Q: What chemical problem does this site pose?

A: The target, a small CPxCG-related zinc finger protein from Acrocarpospora, mixes exposed hydrophobic side chains with acidic and basic ones. An antibody Fv has to cover the greasy surface while giving nearby charges suitable partners. All structures and binding outcomes here are computed, not measured.

Q: The target sequence is: MAYADWLAIYDRSYEDPPSTNIAECPDCGARELRLAFVQDTWNPERGVPRFWCGSCLTGIFFCGFTMPENATVVSAAEIPNFRIISPDD

The starting Fv is: VH: EVKLVESGGGLVKPGGSLKLSCAASGFTLSLYLMSWVRQTADKRLEWVASILVRVVLQYSGSVKGRFTISRDIARNILYLQMSSLRSEDTAMYYCARLLLGPNTPNYWGQGTLVTVSA VL: DVVVTQTPLSLPVSLGDQASISCRSSQSLSDSNGNNFLEWYLQKPGQSPKLLIYKVSNRASGVPDRFSGSGSGTDFTLKISRVEAEDLGVYYCFQLLYAPFTFGGGTKLEIK

The predicted pose of the binder on its target:
């Protein structure tokens, strides 16, 4: 798997959410990528992103930054458990 | 072995500009949250800016609009372009690789001193 | 912004004593999975800061087991079970859940 590919797709998905629907998972190839944010209750402009594949349940995680205007905001319970990869994996 | 080496510090007058460099070796810097952190003479630490990807890029409020963090991916160098410098920007500037994952250790360089004085 | 408050600012100790440093955050540092994004650093005289503890309680490589971290949510503690001379310096806590990322004001560990 290539961590750099996950970052590149995240970068595009953040700015152009419809592009997420046609992107292929770097690990399994399925077009099942999901981007959602758990909104910061103290600052609603911030959210912790979750970016994962719904098919193979692999993804990446970041710290809380500014969300895009059209962010999909969910509760933590709506996000499945997925394996978080890192650049050292 | 992971190594971070800062350079480009010096004496500059208020309103001036300066560009800091951080040469990284032992890892591919574009895969990690790269940051600038500064330490003033009173030993307080202040996060300045971070970059991972284009949309994961942010500045502290004290430097936003005046400083620009950037990278040369091919040369594995992190930069901090500073402009409209103020006396309050006087500090030791550290290049840091900050933790994003559970087993990824942080690394800090030795720092480069920036002095803003008339 | 998340404010992180460290106490005490100065901690005079004798070698061999236990030392305890408190860090309090103005808002929770827990993510949706229960991880807490709080780190501890030590800066020895003349050196850059070095990571001691990440995610509250995990010791970085090479850090002796006399250092331990605990806490969750907004309240965190670093303990040193038996202070040695090499432990002297300034300790910082640091939150990195929400940008802007913020450091505590520091705690100077020094000999009485």
């Amino acid at each position: 798997m290539a961590y750099a590919d996950w970052l590149a797709i995240y970068d595009r998905s953040y700015e152009d959410p419809p592009s997420t629907n046609i992107a292929e998972c770097p690990d399994c190839g399925a077009r099942e990528l999901r981007l959602a944010f758990v909104q910061d209750t103290w600052n609603p402009e911030r959210g912790v992103p979750r970016f994962w594949c719904g098919s193979c349940l692999t993804g990446i995680f970041f710290c809380g930054f500014t969300m895009p205007e059209n962010a999909t905001v969910v509760s933590a319970a709506e996000i499945p458990n997925f394996r978080i990869i890192s650049p050292d994996d | 072995e992971v190594k971070l080496v800062e350079s480009g510090g010096g004496l500059v007058k208020p309103g001036g500009s300066l560009k800091l460099s951080c040469a990284a070796s032992g890892f591919t810097l574009s895969l990690y949250l790269m940051s600038w952190v500064r330490q003033t003479a009173d030993k307080r630490l202040e996060w300045v800016a971070s970059i991972l990807v284009r949309v994961v890029l942010q500045y502290s409020g004290s430097v936003k609009g005046r400083f620009t963090i950037s990278r040369d991916i091919a040369r594995n160098i992190l930069y901090l372009q500073m402009s409209s410098l103020r006396s309050e920007d006087t500090a030791m500037y550290y290049c840091a690789r900050l933790l994003l994952g559970p087993n990824t250790p942080n690394y800090w360089g030795q720092g480069t001193l920036v002095t803003v004085s008339a | 912004d998340v404010v992180v408050t460290q106490t005490p600012l100065s901690l005079p100790v004798s070698l061999g004593d236990q030392a305890s440093i408190s860090c309090r955050s103005s808002q929770s540092l827990s993510d949706s999975n229960g991880n807490n994004f709080l780190e501890w650093y030590l800066q020895k005289p003349g050196q850059s800061p070095k990571l001691l503890i990440y995610k509250v309680s995990n010791r970085a490589s090479g850090v002796p087991d006399r250092f331990s971290g605990s806490g969750s949510g907004t309240d965190f503690t670093l303990k040193i079970s038996r202070v040695e001379a090499e432990d002297l310096g300034v300790y910082y806590c640091f939150q990195l859940l929400y940008a802007p990322f913020t450091f505590g004001g520091g705690t100077k560990l020094e000999i009485k």

How do they meet?

A: Numbering runs sequentially along each chain; binder residues carry VH or VL, and unlabelled residues are the target's. CDR-H2 lies against the helix bearing L7, D11 and E15, CDR-H1 reaches P87 and D88, CDR-L1 faces R50, and CDR-L3 follows C63 to F65. This design is the current lead.

Q: Is binding lower or higher after VH L99E with VL Y98L?

A: Lower, by prediction. VH 99 in CDR-H3 has no steady target contact either way. In CDR-L3, leucine keeps the tyrosine's contacts with D40 and G64 but loses V48. That may matter, though the new charge could also contribute. The current lead stays.

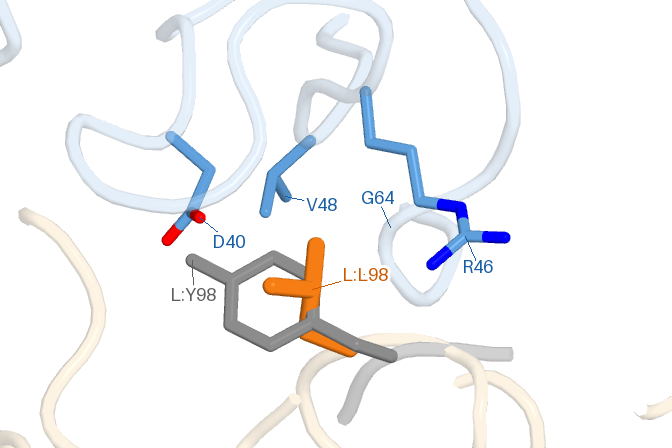
VL Y98L beside D40, R46, V48 and G64, with the old side chain gray, the new one orange and target residues blue. Dashes in these pictures mark polar contacts in a single prediction; the text goes by what most predictions agree on, which may be fewer bonds.

Q: Do VH R54H, VH Q58D and VL Q27M disrupt association?

A: Yes, association is predicted to suffer. In CDR-H2, histidine replaces the arginine's salt bridges to D11 and E15 with hydrogen bonds, while aspartate turns a hydrogen bond to R46 into a salt bridge. In CDR-L1, methionine still touches W42 but loses the hydrogen bond to D40. The losses seem to outweigh the gain, and none is kept.

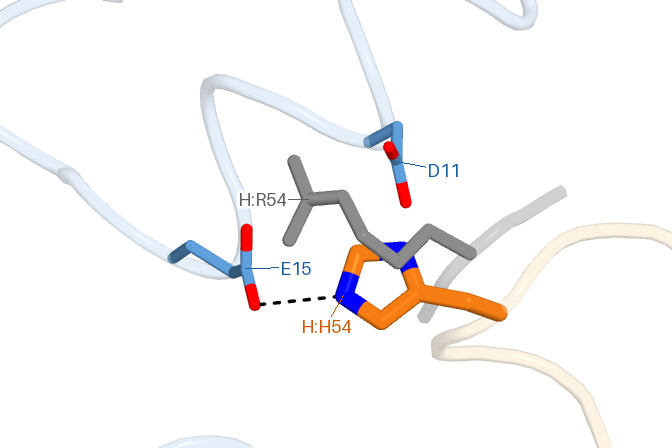
VH R54H with D11 and E15.

Q: VL P100W would impair recognition. True?

A: Not true; modelled recognition stays about steady. The CDR-L3 proline only grazes R46, and tryptophan merely skims N43 and R46. The large ring apparently finds little to bury, so the current lead stays.

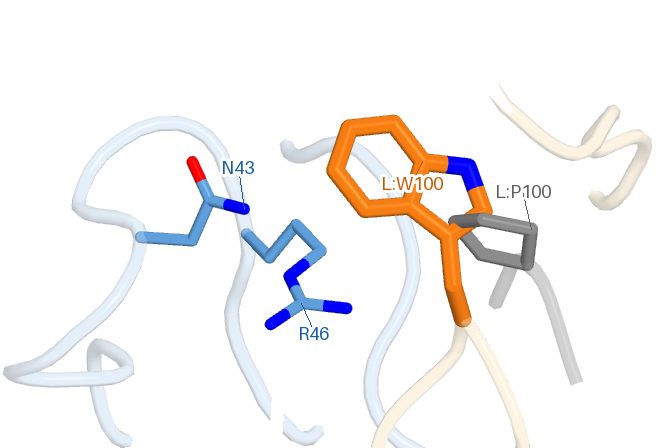
VL P100W near N43 and R46.

Q: Does VL N33D make this a weaker binder?

A: No, a stronger one is predicted. The CDR-L1 asparagine hardly reaches R50, whereas aspartate, similar in size but negatively charged, forms a salt bridge with it. That probably explains the gain, although VH Q58 also acquires a hydrogen bond to the T66 backbone. This becomes the current lead.

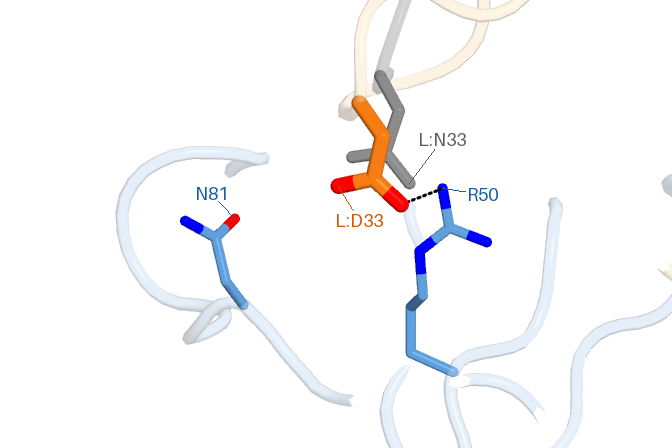
VL N33D with R50 and N81.

Q: What is the expected effect of VH L100K, VL Q27L and VL L96F?

A: They are expected to diminish binding greatly. The CDR-H3 lysine keeps the leucine's contact with F62 and hydrogen-bonds to Y3, but brings charge to an aromatic patch. VL L27 cannot hydrogen-bond to D40, and VL F96 largely loses the leucine's hold on C63. VL D31 also loses a salt bridge to R50. The blame cannot be divided, and all are dropped.

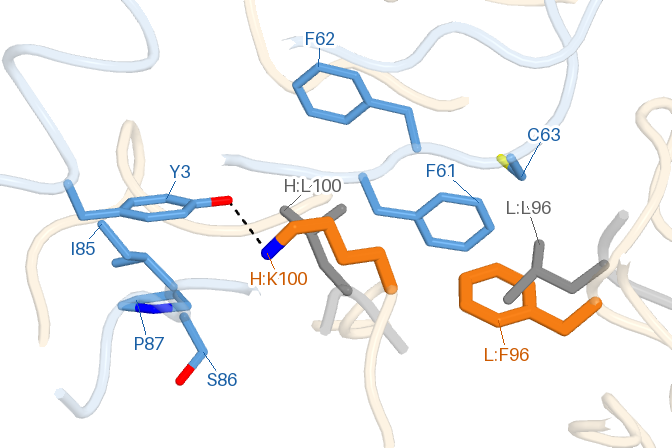
VH L100K and VL L96F among Y3, F61, F62 and C63.

Q: Are VH G101V, VL D33W and VL Y98H harmful or helpful?

A: Very harmful, the predictions suggest. Valine gives CDR-H3 a new contact with S86. Tryptophan rests against R50 and F82 and hydrogen-bonds to N81, but gives up the salt bridge. Histidine hydrogen-bonds to D40 and touches W42, leaving the tyrosine's place against R46, V48 and G64. The new contacts seem poor compensation, and the current lead stays.

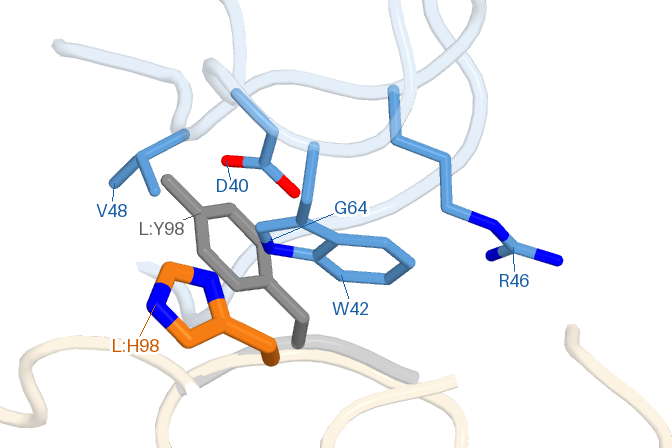
VL Y98H with D40, W42, R46, V48 and G64.

Q: Is binding lower or higher after VH N103L?

A: Neither; it is predicted to be essentially the same. This CDR-H3 asparagine just brushes D88, and leucine is similarly loose near S86, D88 and D89. The position seems peripheral, and the edit is not kept.

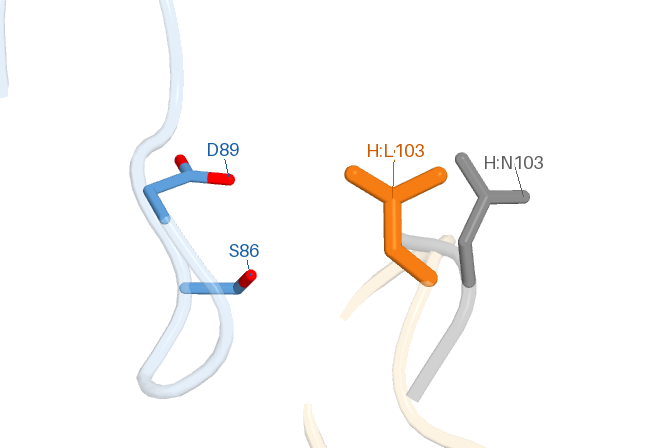
VH N103L near S86 and D89.

Q: Does VH L52F disrupt association?

A: Yes, severely in the model. Both side chains lie against L7 and F62, and VH Q58 loses its hydrogen bond to the T66 backbone. The contacts do not really explain so large a drop; perhaps the rigid ring fits badly in a space that suits leucine. Leucine stays.

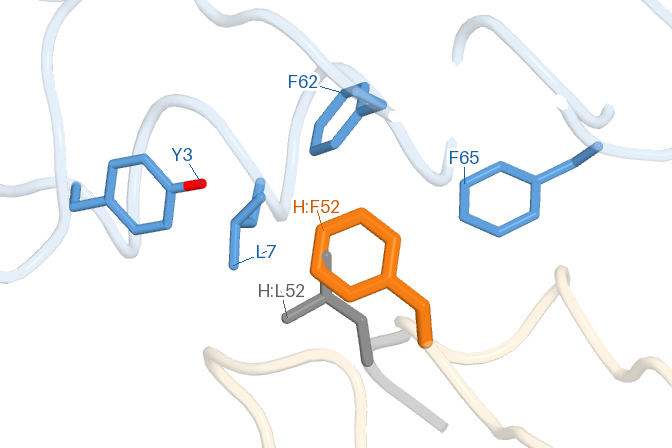
VH L52F among Y3, L7, F62 and F65.

Q: VH Y32H with VL Y98V would impair recognition. True?

A: True, predicted recognition is badly impaired. In CDR-H1, histidine keeps the contact with P87 but loses the hydrogen bond to D88. Valine keeps D40 and G64 but no longer reaches R46 or V48, and the salt bridge from VL D33 to R50 disappears. Either shorter side chain could be responsible, and both are dropped.

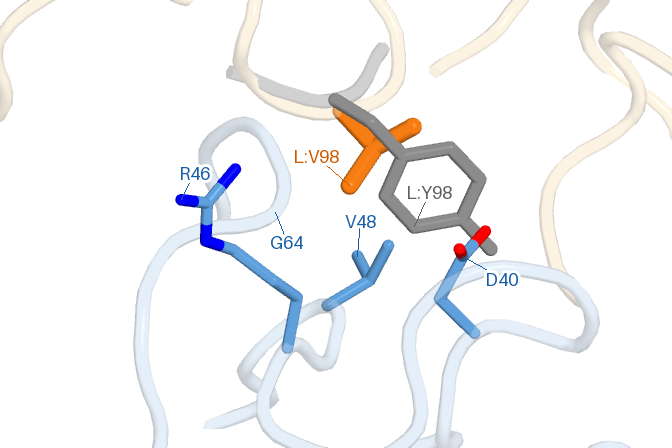
VL Y98V with D40, R46, V48 and G64.

Q: Do VH L31Y and VH R54H make this a weaker binder?

A: Yes, much weaker by prediction. The CDR-H1 leucine nestles among Y3, A4 and P87, while tyrosine retains only A4. Histidine, mostly neutral, hydrogen-bonds to D11 but forfeits the salt bridges to D11 and E15. Poorer fit and lost charge pairing are both plausible causes. The current lead stays.

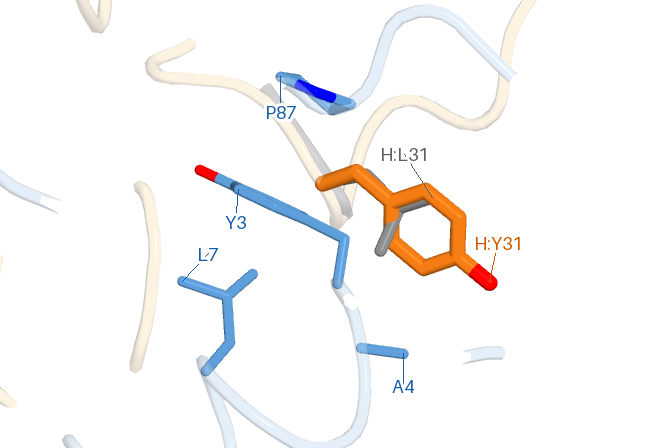
VH L31Y with Y3, A4, L7 and P87.

Q: What is the expected effect of VH L100T with VL S32I?

A: They are expected to enhance binding. Threonine gives up the leucine's contact with F62 and only skirts Y3 and F61, while nearby VH P102 settles against F61. In CDR-L1, isoleucine keeps V38 and A76 and trades the serine's hydrogen bond to R50 for packing against it. Better hydrophobic coverage may be the reason, but neither edit is isolated. Both enter the current lead.

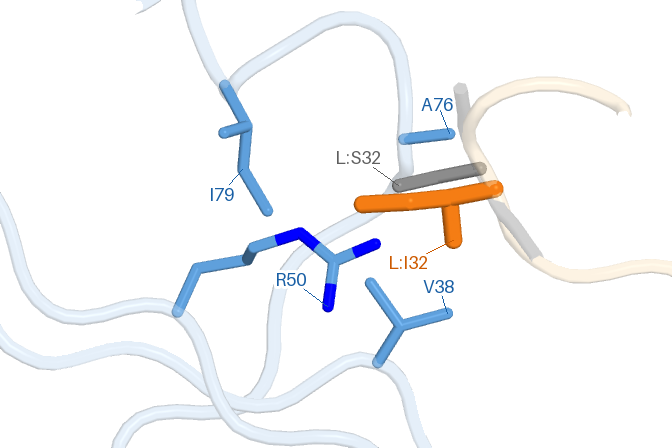
VL S32I among V38, R50, A76 and I79.

Q: Is VL Y98L on its own harmful or helpful?

A: Harmful, according to the model. Leucine touches D40, R46 and G64 and adds N43, but again misses V48. With no other edit involved, this suggests that the tyrosine's reach and flat ring matter. Tyrosine stays.

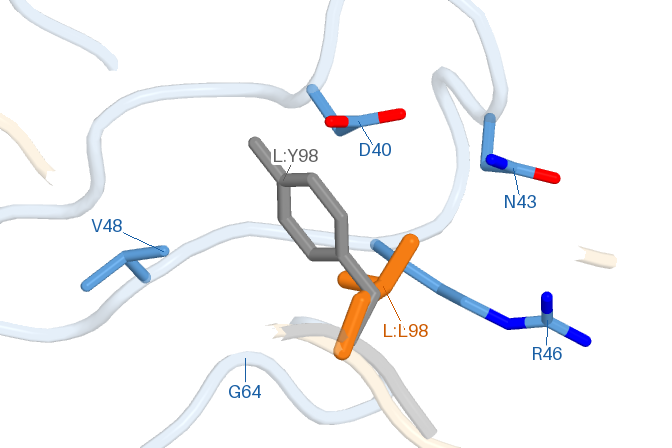
VL Y98L with D40, N43, R46, V48 and G64.

Q: Is binding lower or higher after VH Y32K with VL D31Y?

A: Far lower, by prediction. The edits remove the tyrosine that engages P87 and D88 and an aspartate paired with R50. The complex cannot be modelled with confidence, so the new contacts are unknown. Neither edit is kept.

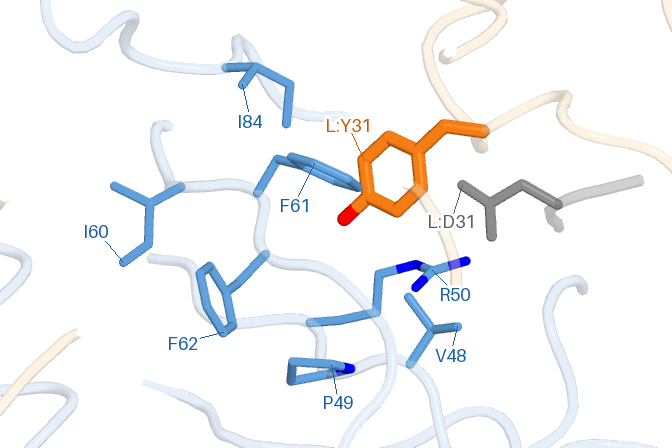
VL D31Y near V48, R50 and F61.

Q: Do VH T100L, VL L97R and VL A99W disrupt association?

A: Yes, the predicted disruption is large, with no reliable placement of the binder. The first edit restores a leucine that earlier lay against F62. VL L97 and VL A99 hydrogen-bond backbone to backbone with G64, and the alanine also touches F65. Bulky replacements might prevent that close approach, but this is conjecture. The current lead stays.

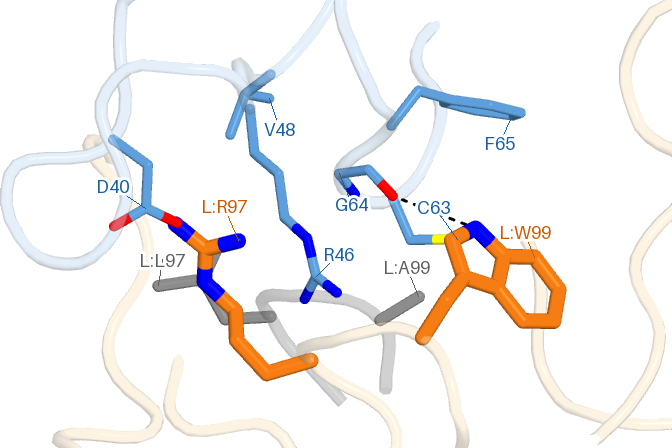
VL A99W and VL L97R near R46, C63, G64 and F65.

Q: VH V53T, VH Q58A and VH T104N would impair recognition. True?

A: Not true; predicted recognition improves. Threonine, shaped like valine, keeps L7 and D11 and adds a hydrogen bond to D11, although VH V55 loses its backbone bond there. Alanine keeps F65 but sheds the hydrogen bonds to T66, and VH V56 gains Y10. VH 104 in CDR-H3 remains only loosely near D88. The hydroxyl is a plausible contributor, but its share is unknown. All are carried forward.

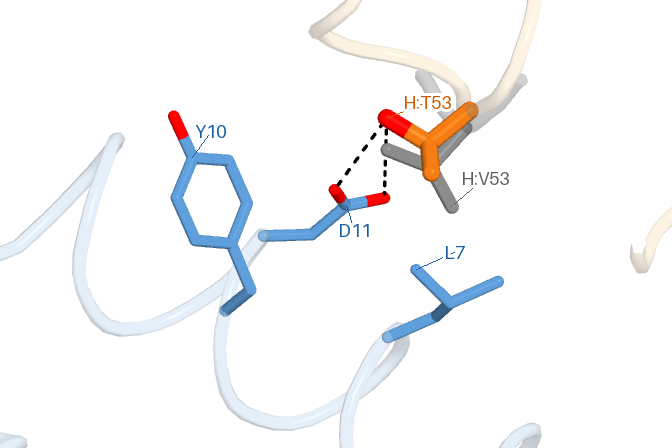
VH V53T with L7, Y10 and D11.

Q: Which design is best overall?

A: That one, predicted to bind far better than the start, with a confidently modelled interface. It carries VH V53T, VH Q58A, VH L100T, VH T104N, VL S32I and VL N33D.

Its sequence is: VH: EVKLVESGGGLVKPGGSLKLSCAASGFTLSLYLMSWVRQTADKRLEWVASILTRVVLAYSGSVKGRFTISRDIARNILYLQMSSLRSEDTAMYYCARLLTGPNNPNYWGQGTLVTVSA VL: DVVVTQTPLSLPVSLGDQASISCRSSQSLSDIDGNNFLEWYLQKPGQSPKLLIYKVSNRASGVPDRFSGSGSGTDFTLKISRVEAEDLGVYYCFQLLYAPFTFGGGTKLEIK

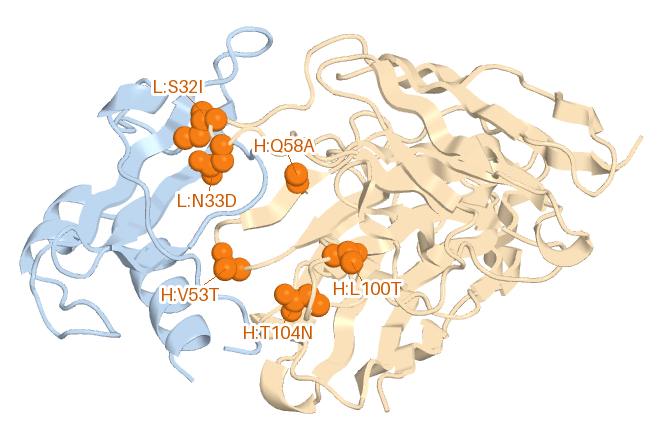
The final complex, with the target pale blue, the binder pale orange and side chains that differ from the start as orange spheres.

Q: What does this target want from a binder?

A: The predictions favor complementary charges: aspartates at VL 31 and VL 33 for R50, and arginine at VH 54 for D11 and E15, with threonine beside it at VH 53. They favor aliphatic side chains at VH 31 against Y3 and P87, VH 52 against L7 and F62, and VL 32 against V38 and A76. Tyrosine suits VL 98, reaching V48, and VH 32, reaching D88, while glutamine at VL 27 serves D40.

They argue against enlarging VH L52 or shrinking VL Y98 and, less certainly, against breaking the salt bridges or crowding CDR-L3 where it meets G64. Hydrophobic bulk at the fringe, at VL 100 or VH 103, brings no predicted benefit.